Client: The target is a DUF6984 domain-containing protein from Paraburkholderia.

Target sequence: MDRELTDCEKSFIREVAARLDPEDGARLTHDLANAHAEPMLDDGSLILFHIDGYQRPQERGQHTYPYEGTLKDADGAVVDVLLLADPADRLFQLEFLRWGDGPLKKPDWTTLKIVHISDRGKF

Starting binder: NRALDEFAEKVEATPSDEARASFYALLRELLELVRSGEVSIDDLDELYAEIEYSSDNKVRGVKKLIVDVFDVLQGGDIDELN

Backbone model:
């Protein structure tokens, strides 16, 4: 059910944290260090994080961190990688949005590029 | 919300490669619905919650568009997309 984050998941989140303002980056780094992962969909495309000792607000109010990833799936399809925060700005979800038919196959993390949300689409 | 439902159906009917290629035009269209008052932030949040856990490939574009609208509205500058 819950699992440890993979090295690739941790690396991505650390790279996002390094790009944030210091206070926000420190909070994300702390959340990452105390997080466990629950896959919410069979293809692994949505992961809910659980932070030790933290009770999430019940309200909806999800938003992204201001950086996202793009990478290639196993068949070359483009995948957008979203990192989401809850209404209290705590690490919430990791989502893979595959632009192709069928479910997520196997993200190729070696193709990962991280962009600021204001710069997406400039490629 | 009828305007939002019609927009979502249009995106869902669009082939994935075409939707990605037209992404910024679709995003601008959704932002105009929000800014005109035809679609509220609450409408977007309700639709996102409805589709958040769907494994249906047809909803992927709509989820991304909703997330990007939230990000643009929090960041306050649509011009960064052009």
């Amino acid at each position: 059910m819950d699992r440890e984050l993979t090295d690739c998941e941790k690396s991505f989140i650390r790279e996002v944290a390094a790009r944030l303002d210091p206070e926000d980056g420190a909070r994300l780094t702390h959340d990452l260090a105390n997080a466990h992962a629950e896959p919410m969909l069979d293809d692994g495309s949505l992961i809910l994080f659980h932070i030790d000792g933290y009770q999430r607000p019940q309200e909806r109010g999800q938003h992204t961190y201001p950086y996202e990833g793009t990478l290639k799936d196993a068949d070359g399809a483009v995948v957008d990688v979203l990192l989401l925060a809850d209404p209290a700005d705590r690490l919430f979800q990791l989502e893979f949005l595959r632009w192709g038919d069928g479910p997520l196959k196997k993200p190729d993390w070696t193709t990962l590029k991280i962009v600021h949300i204001s710069d997406r689409g400039k490629f | 919300n009828r305007a939002l439902d019609e927009f979502a159906e249009k995106v869902e009917a669009t082939p994935s490669d075409e939707a990605r290629a037209s992404f910024y035009a679709l995003l601008r269209e959704l932002l105009e619905l929000v800014r005109s008052g035809e679609v509220s932030i609450d409408d977007l949040d309700e639709l996102y919650a409805e589709i958040e856990y769907s494994s249906d490939n047809k909803v992927r574009g709509v989820k991304k568009l909703i997330v990007d609208v939230f990000d643009v509205l929090q960041g306050g500058d649509i011009d960064e997309l052009n």

Consultant: Every structure and effect I describe comes from a model's prediction of the interface, not from measurement.

Client: I only have budget for variants that improve binding. Does swapping the binder's arginine 20 to lysine and lysine 64 to glutamate qualify?

Consultant: It doesn't; predicted binding goes down. Binder Lys20 keeps the salt bridge to target Asp80 but loses arginine's contact with Val78. Binder Glu64 gains a bridge to target Arg120, but gives up the one to Glu68 and puts a negative charge beside both Glu68 and Asp80. Repulsion is a plausible cost, though either swap could contribute.

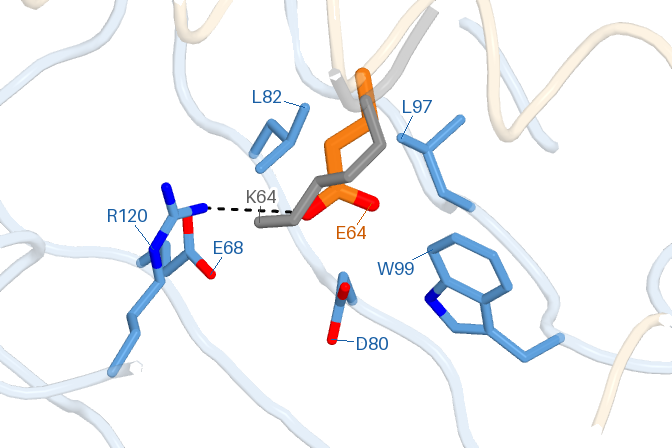
Lysine 64 to glutamate, with the old side chain gray, the new one orange, and target residues including Glu68, Asp80 and Arg120 blue. In every panel, a dashed line is a polar contact in that particular model; the text goes by what most predictions agree on, which may be fewer bonds.

Client: Predict the consequence of serine 54 to valine and arginine 60 to glycine for target engagement.

Consultant: Probably far weaker engagement. The binder's Ser54 only grazes target Leu41, while its Arg60 hydrogen-bonds to the target backbone at Arg98 and Gly100. Glycine has no side chain to make those bonds and may loosen the binder's fourth helix. The model cannot place this variant reliably, so its contacts are unknown.

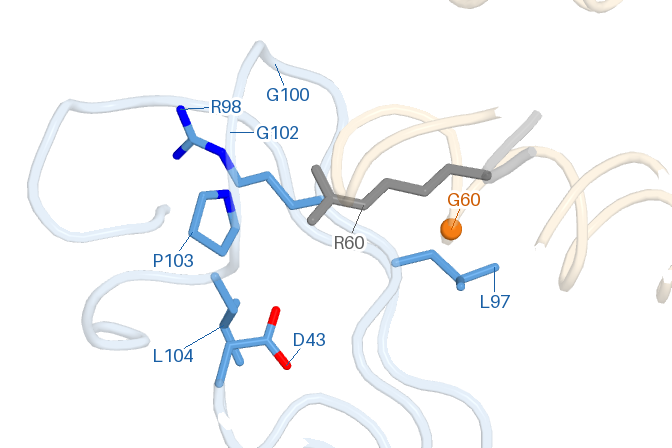
Arginine 60 to glycine, with the variant laid onto the earlier pose near target Arg98 and Gly100.

Client: Does arginine 20 to isoleucine with tyrosine 53 to valine improve binding, or is it a liability?

Consultant: It's a predicted liability. Binder Ile20 still rests on target Trp99 but cannot form the salt bridge to Asp80. In the binder's loop, Tyr53 lies against target Met40 and Leu46 and hydrogen-bonds to Gln93, whereas valine hardly reaches that surface. Both replacements seem too short for these sites.

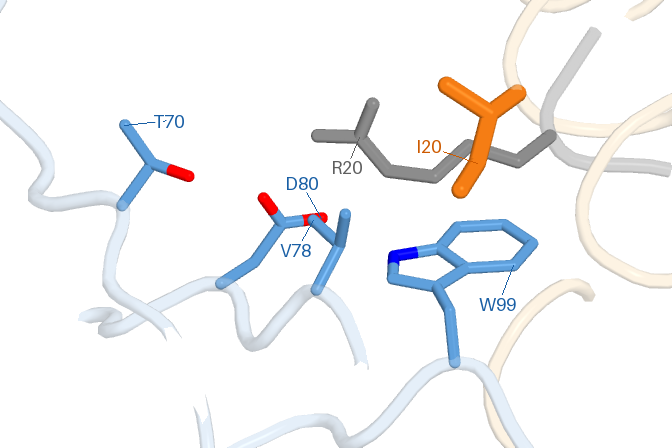
Arginine 20 to isoleucine, beside target Val78, Asp80 and Trp99.

Client: In what direction, if any, would glutamate 52 to glutamine and aspartate 68 to proline move binding?

Consultant: Downward, in the model. Binder Glu52 pairs with the target's Arg60 and hydrogen-bonds to its Gln93, and binder Asp68 pairs with target Arg120. Their replacements make only glancing contacts. Proline may also distort the fourth helix, so there are several possible causes.

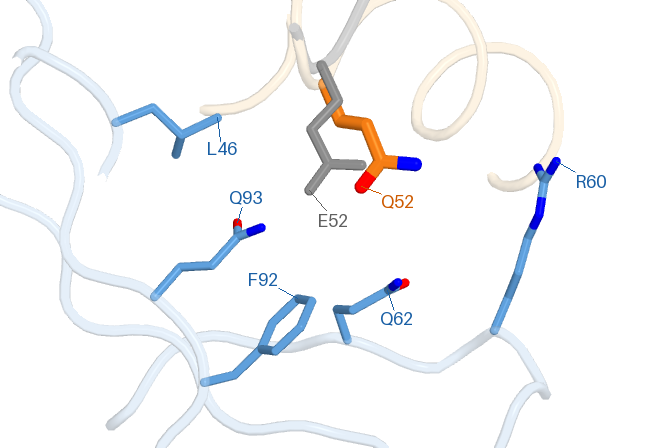
Glutamate 52 to glutamine, near target Leu46, Arg60 and Gln93.

Client: Does serine 16 to lysine with tyrosine 53 to phenylalanine reduce the binder's affinity?

Consultant: Yes, it reduces the predicted affinity. Binder Phe53 preserves the packing against target Met40 and Leu46, but lacks the hydroxyl that bonds to Gln93. Binder Lys16 keeps serine's contact with target Trp99 and adds Gly100. The missing hydrogen bond may matter, but this step doesn't isolate it.

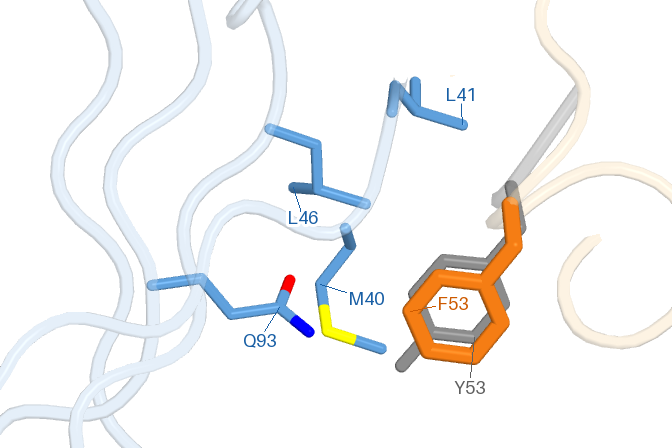
Tyrosine 53 to phenylalanine, with target Met40, Leu46 and Gln93.

Client: Does tyrosine 24 to tryptophan qualify for my budget?

Consultant: It doesn't; computed binding is about flat. Binder Tyr24, on the second helix, leans on target Arg120. Tryptophan instead meets target Gly121 and hydrogen-bonds to its backbone, apparently an even trade. The starting design remains the template, the one each new swap is made on.

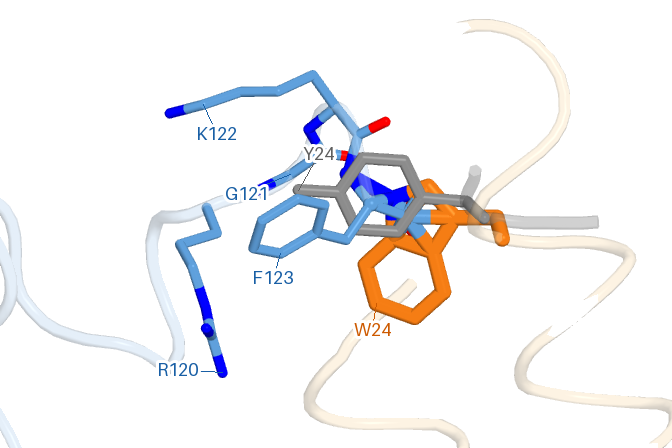
Tyrosine 24 to tryptophan, alongside target Arg120 through Phe123.

Client: What do you predict for target engagement with aspartate 45 to threonine?

Consultant: Probably stronger engagement. Binder Asp45, on the third helix, scarcely reaches the target's Arg60, while threonine settles against it. Arginine offers a hydrocarbon stem as well as a charge, so a close fit may be worth more here than a loosely placed acid. This swap stands alone and earns the credit. Thr45 joins the template.

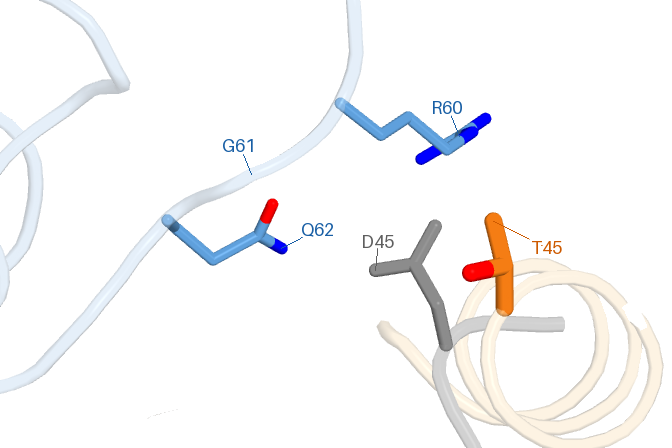
Aspartate 45 to threonine, beside target Arg60, Gly61 and Gln62.

Client: Is serine 16 to aspartate with valine 67 to isoleucine an improvement or a liability?

Consultant: The model makes it a liability. Binder Asp16 hydrogen-bonds to the backbone of target Gly100 but sits near another acid, target Asp101. Binder Ile67 meets target Leu84, where valine meets Thr64. Nearby, binder Asn57 loses its own bond to target Gly100. Charge repulsion could be unsettling this region, although the bulkier isoleucine may share the blame.

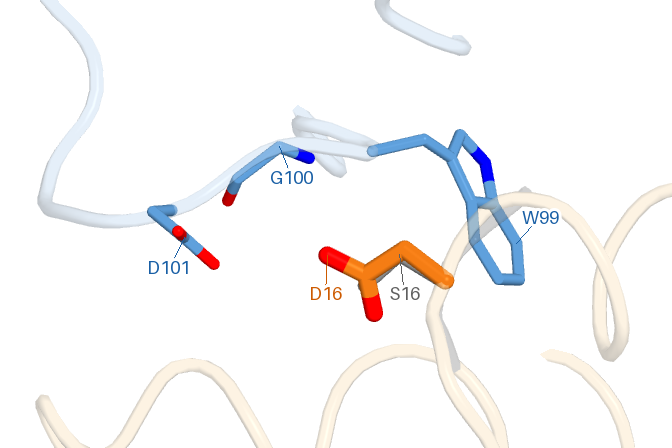
Serine 16 to aspartate, near target Trp99, Gly100 and Asp101.

Client: Which way, if any, would aspartate 71 to lysine move binding?

Consultant: Sharply downward, by prediction. Binder Asp71 hydrogen-bonds to both the side chain and the backbone of target Thr64. Lysine abandons those bonds to lie against target Ile117, and the bridge from binder Asp68 to target Arg120 disappears too. The site seems to suit a short hydrogen-bond acceptor better than a long, positive side chain.

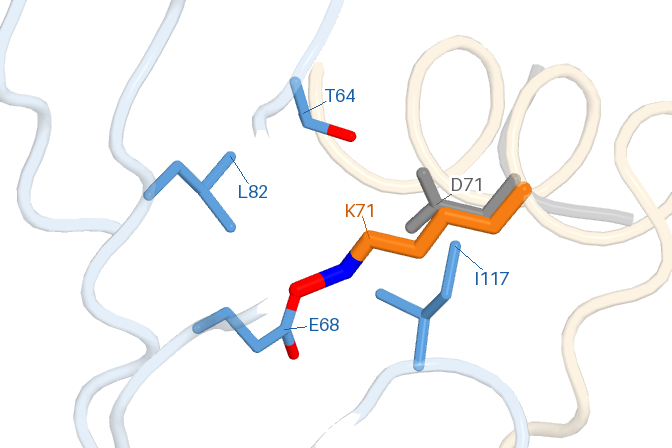
Aspartate 71 to lysine, with the old binder laid onto the new pose near target Thr64 and Ile117.

Client: Does tyrosine 48 to arginine reduce affinity?

Consultant: Yes, it is expected to. Binder Tyr48 rests against target Gln62. Arginine keeps that contact and adds hydrogen bonds to the same residue's side chain and backbone. The contacts don't explain the decline, and they show that extra hydrogen bonds need not mean a better design.

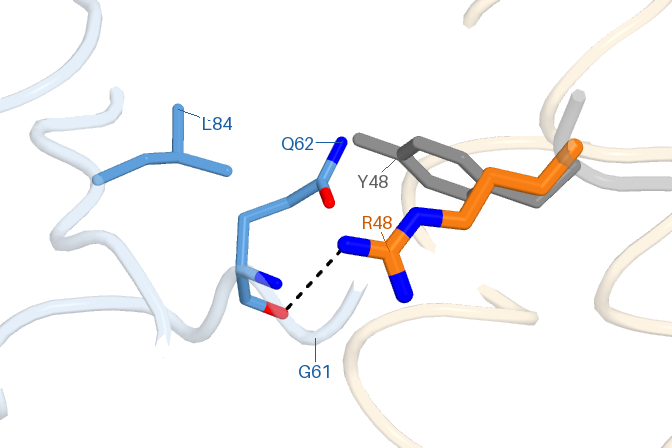
Tyrosine 48 to arginine, with target Gly61, Gln62 and Leu84.

Client: Does phenylalanine 23 to aspartate with tyrosine 24 to valine earn a place in the budget?

Consultant: It doesn't; modelled binding falls. Binder Asp23 forms a salt bridge with target Lys122, but phenylalanine's contact with Trp99 is gone. Binder position 24 also moves from target Gly121 to Lys122, which now lies close to the like charge of binder Lys64. Perhaps the new bridge cannot repay the lost aromatic packing.

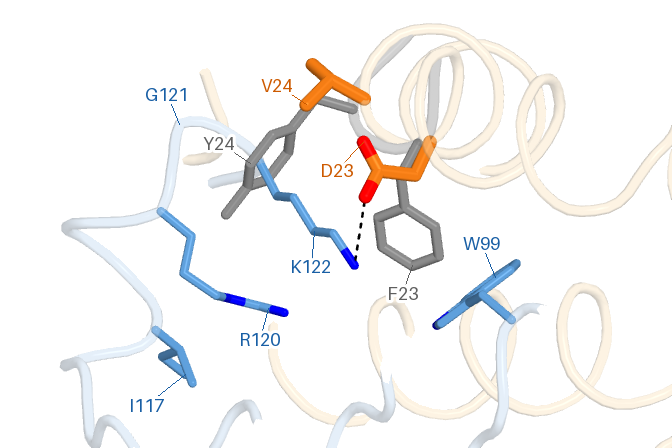
Phenylalanine 23 to aspartate and tyrosine 24 to valine, near target Trp99, Gly121 and Lys122.

Client: Predict how serine 16 to aspartate with glutamate 52 to alanine affects engagement.

Consultant: Probably much weaker engagement, and the binder shifts on the target. Binder Asp16 again sits by the negative charge of target Asp101, while binder Ala52 forfeits the salt bridge to target Arg60. The drop exceeds that of the earlier Asp16 step, which hints that Glu52 matters, but neither swap appears alone.

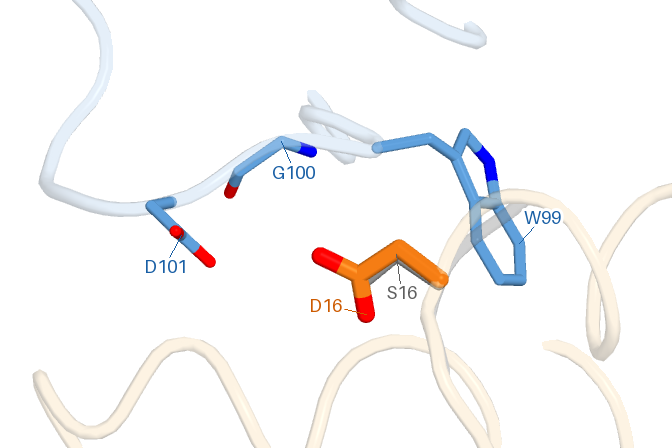
Serine 16 to aspartate, beside the target's Trp99 to Asp101 stretch.

Client: Does tyrosine 24 to proline with arginine 60 to lysine help binding, or is it a liability?

Consultant: It improves predicted binding. In the current template, binder Arg60 hydrogen-bonds to target Ser45 and the Phe96 backbone, and pairs with Glu95. Lysine keeps the Ser45 and Glu95 links and lies against target Leu97. Binder Pro24 touches target Gly121 as tyrosine does. Elsewhere, binder Ser16 trades target Trp99 for a hydrogen bond to Asp101, and binder Ser55 meets target Leu41. Lysine may fit more comfortably, but the credit belongs to the pair, and both enter the template.

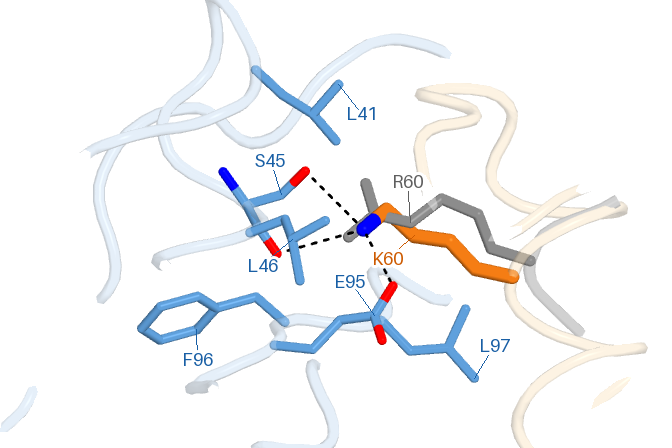
Arginine 60 to lysine, among target Ser45, Glu95 and Leu97.

Client: In what direction would glutamate 52 to leucine and asparagine 57 to glutamate take binding?

Consultant: Steeply downward, in the prediction. Binder Glu52 now hydrogen-bonds to target Gln62 and Gln93, and leucine replaces that with a nonpolar contact on Leu46. Binder Asn57 bonds to the target backbone at Arg98, Gly100 and Gly102; glutamate retains only Gly102. An amide both donates and accepts hydrogen bonds, which may be why asparagine suits this stretch.

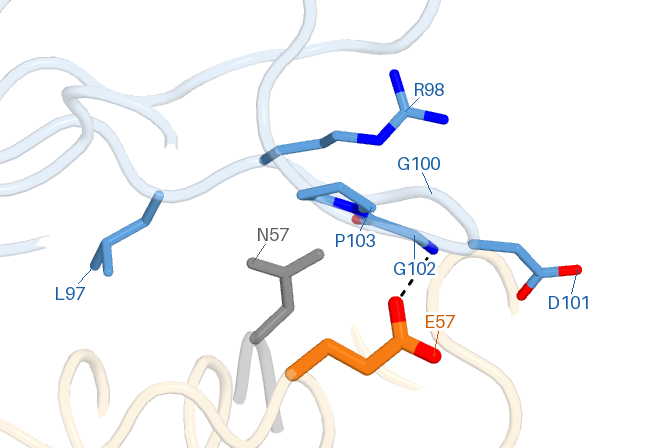
Asparagine 57 to glutamate, with target Arg98, Gly100 and Gly102.

Client: Would serine 16 to leucine with glutamate 52 to leucine lower affinity?

Consultant: Yes, computed affinity drops. Binder Leu16 lies against target Trp99 and Gly100 but cannot make serine's bond to Asp101. Binder Leu52 loses the bonds to target Gln62 and Gln93 and only skims the surface. The decline is milder than with Leu52 and Glu57 together, suggesting that losing the binder's Asn57 carries its own cost.

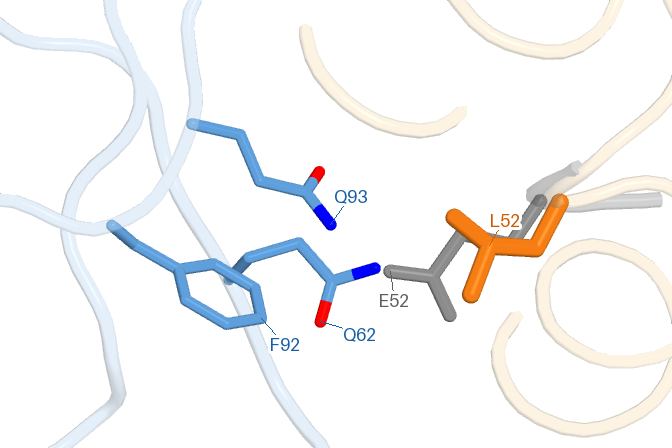
Glutamate 52 to leucine, near target Gln62, Phe92 and Gln93.

Client: Is arginine 20 to methionine, with lysine 60 back to arginine, worth my budget?

Consultant: It isn't; expected binding goes down. Binder Met20 still covers target Val78 and Trp99 but has no charge for Asp80. Binder Arg60 turns away from target Ser45 and Glu95, pairing with Asp43 and bonding to the backbone around Arg98, close to that residue's positive charge. Either change could account for the loss.

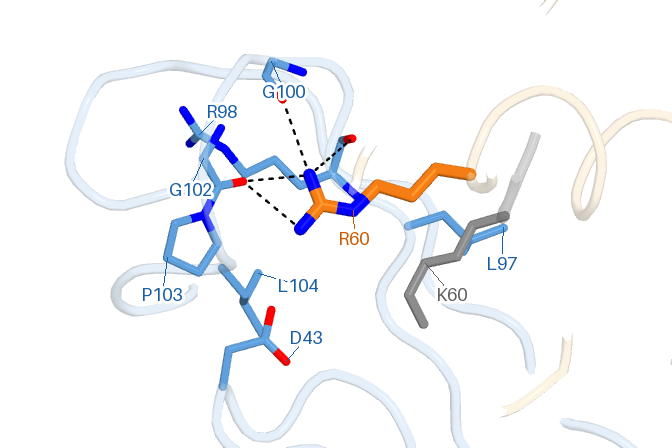
Lysine 60 to arginine, beside target Asp43, Arg98, Gly100 and Gly102.

Client: What is the consequence of lysine 63 to histidine for engagement?

Consultant: Probably far weaker engagement. Binder Lys63 forms a salt bridge with target Glu95; histidine, shorter and mostly uncharged, manages only a hydrogen bond. Binder Glu52 and Ser16 also lose their hydrogen bonds to the target. As this is a lone swap, lysine's charge and reach appear important for seating the wider interface.

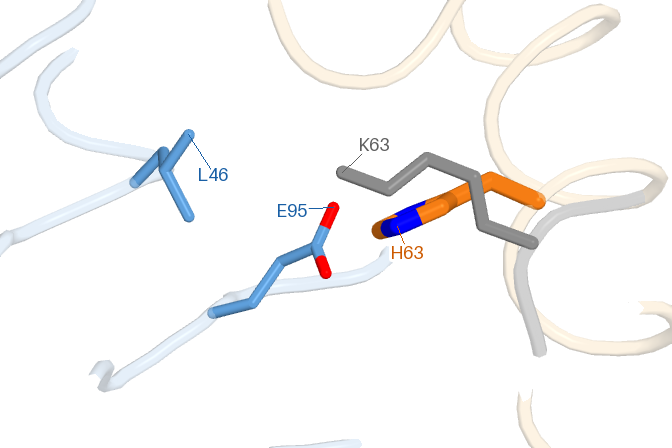
Lysine 63 to histidine, with target Leu46 and Glu95.

Client: Does leucine 27 to arginine with aspartate 71 to asparagine improve binding or hinder it?

Consultant: It improves modelled binding. Binder Asn71 keeps aspartate's hydrogen bond to target Thr64 and its contact with Ile117. Binder Leu27 only brushes target Arg120, and arginine brings a like charge near it, which looks unfavorable. Binder Lys64 does gain a bridge to target Asp80, but the swapped residues' own contacts don't explain the improvement. Both swaps pass into the template.

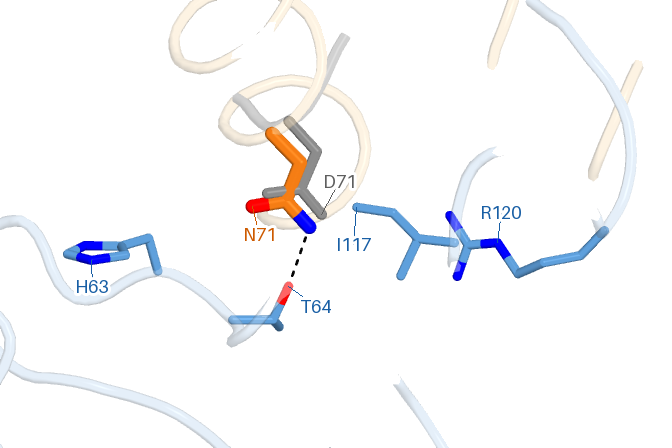
Aspartate 71 to asparagine, near target His63, Thr64 and Ile117.

Client: Where would asparagine 57 to leucine and asparagine 71 to serine move binding, if anywhere?

Consultant: A long way downward, the model predicts. Binder Leu57 touches target Leu97 and Trp99 but loses the backbone bonds to Arg98, Gly100 and Gly102. Binder Ser71 still bonds to target Thr64, though it leaves Ile117, and binder Lys64 loses its bridge to target Asp80. I suspect position 57 most, since both steps that replace it fall heavily, although each includes another swap.

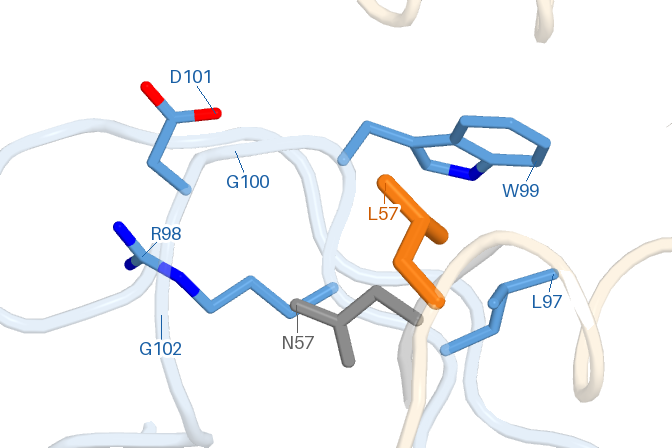
Asparagine 57 to leucine, alongside target Leu97 through Gly102.

Client: Which design comes out best overall?

Consultant: The template carrying Pro24, Arg27, Thr45, Lys60 and Asn71. Its predicted binding is far better than the starting design's, and its interface is modelled with confidence.

Best design: NRALDEFAEKVEATPSDEARASFPALRRELLELVRSGEVSIDDLTELYAEIEYSSDNKVKGVKKLIVDVFNVLQGGDIDELN

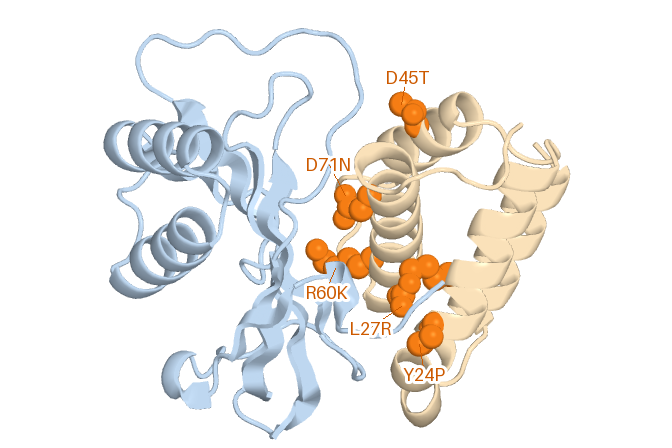
The whole final complex, with the target pale blue, the binder pale orange, and side chains that differ from the start as orange spheres.

Client: What does this target want from a binder?

Consultant: The predictions favor a polar fourth helix, with lysines at 60 and 63 facing target Glu95 and another at 64 facing target Glu68 and Asp80. On that helix they also favor Asn57 for the target backbone around Gly100, Asp68 for target Arg120, and a short hydrogen-bonding residue at 71 for target Thr64.

On the binder's second helix, they favor Ser16 by target Asp101, Arg20 reaching target Asp80, and aromatic Phe23 on target Trp99, while position 24 is more tolerant. On the third helix and its following loop, they favor Thr45 against target Arg60, Tyr48 against target Gln62, Glu52 bonding to target Gln62 and Gln93, and Tyr53 over target Met40 and Leu46.

Lone swaps argue against histidine at binder position 63, lysine at 71 and arginine at 48. Paired swaps argue, less firmly, against placing acids beside the target's acids, trading hydrogen bonds at 52 or 57 for nonpolar bulk, and putting glycine at 60 or proline at 68.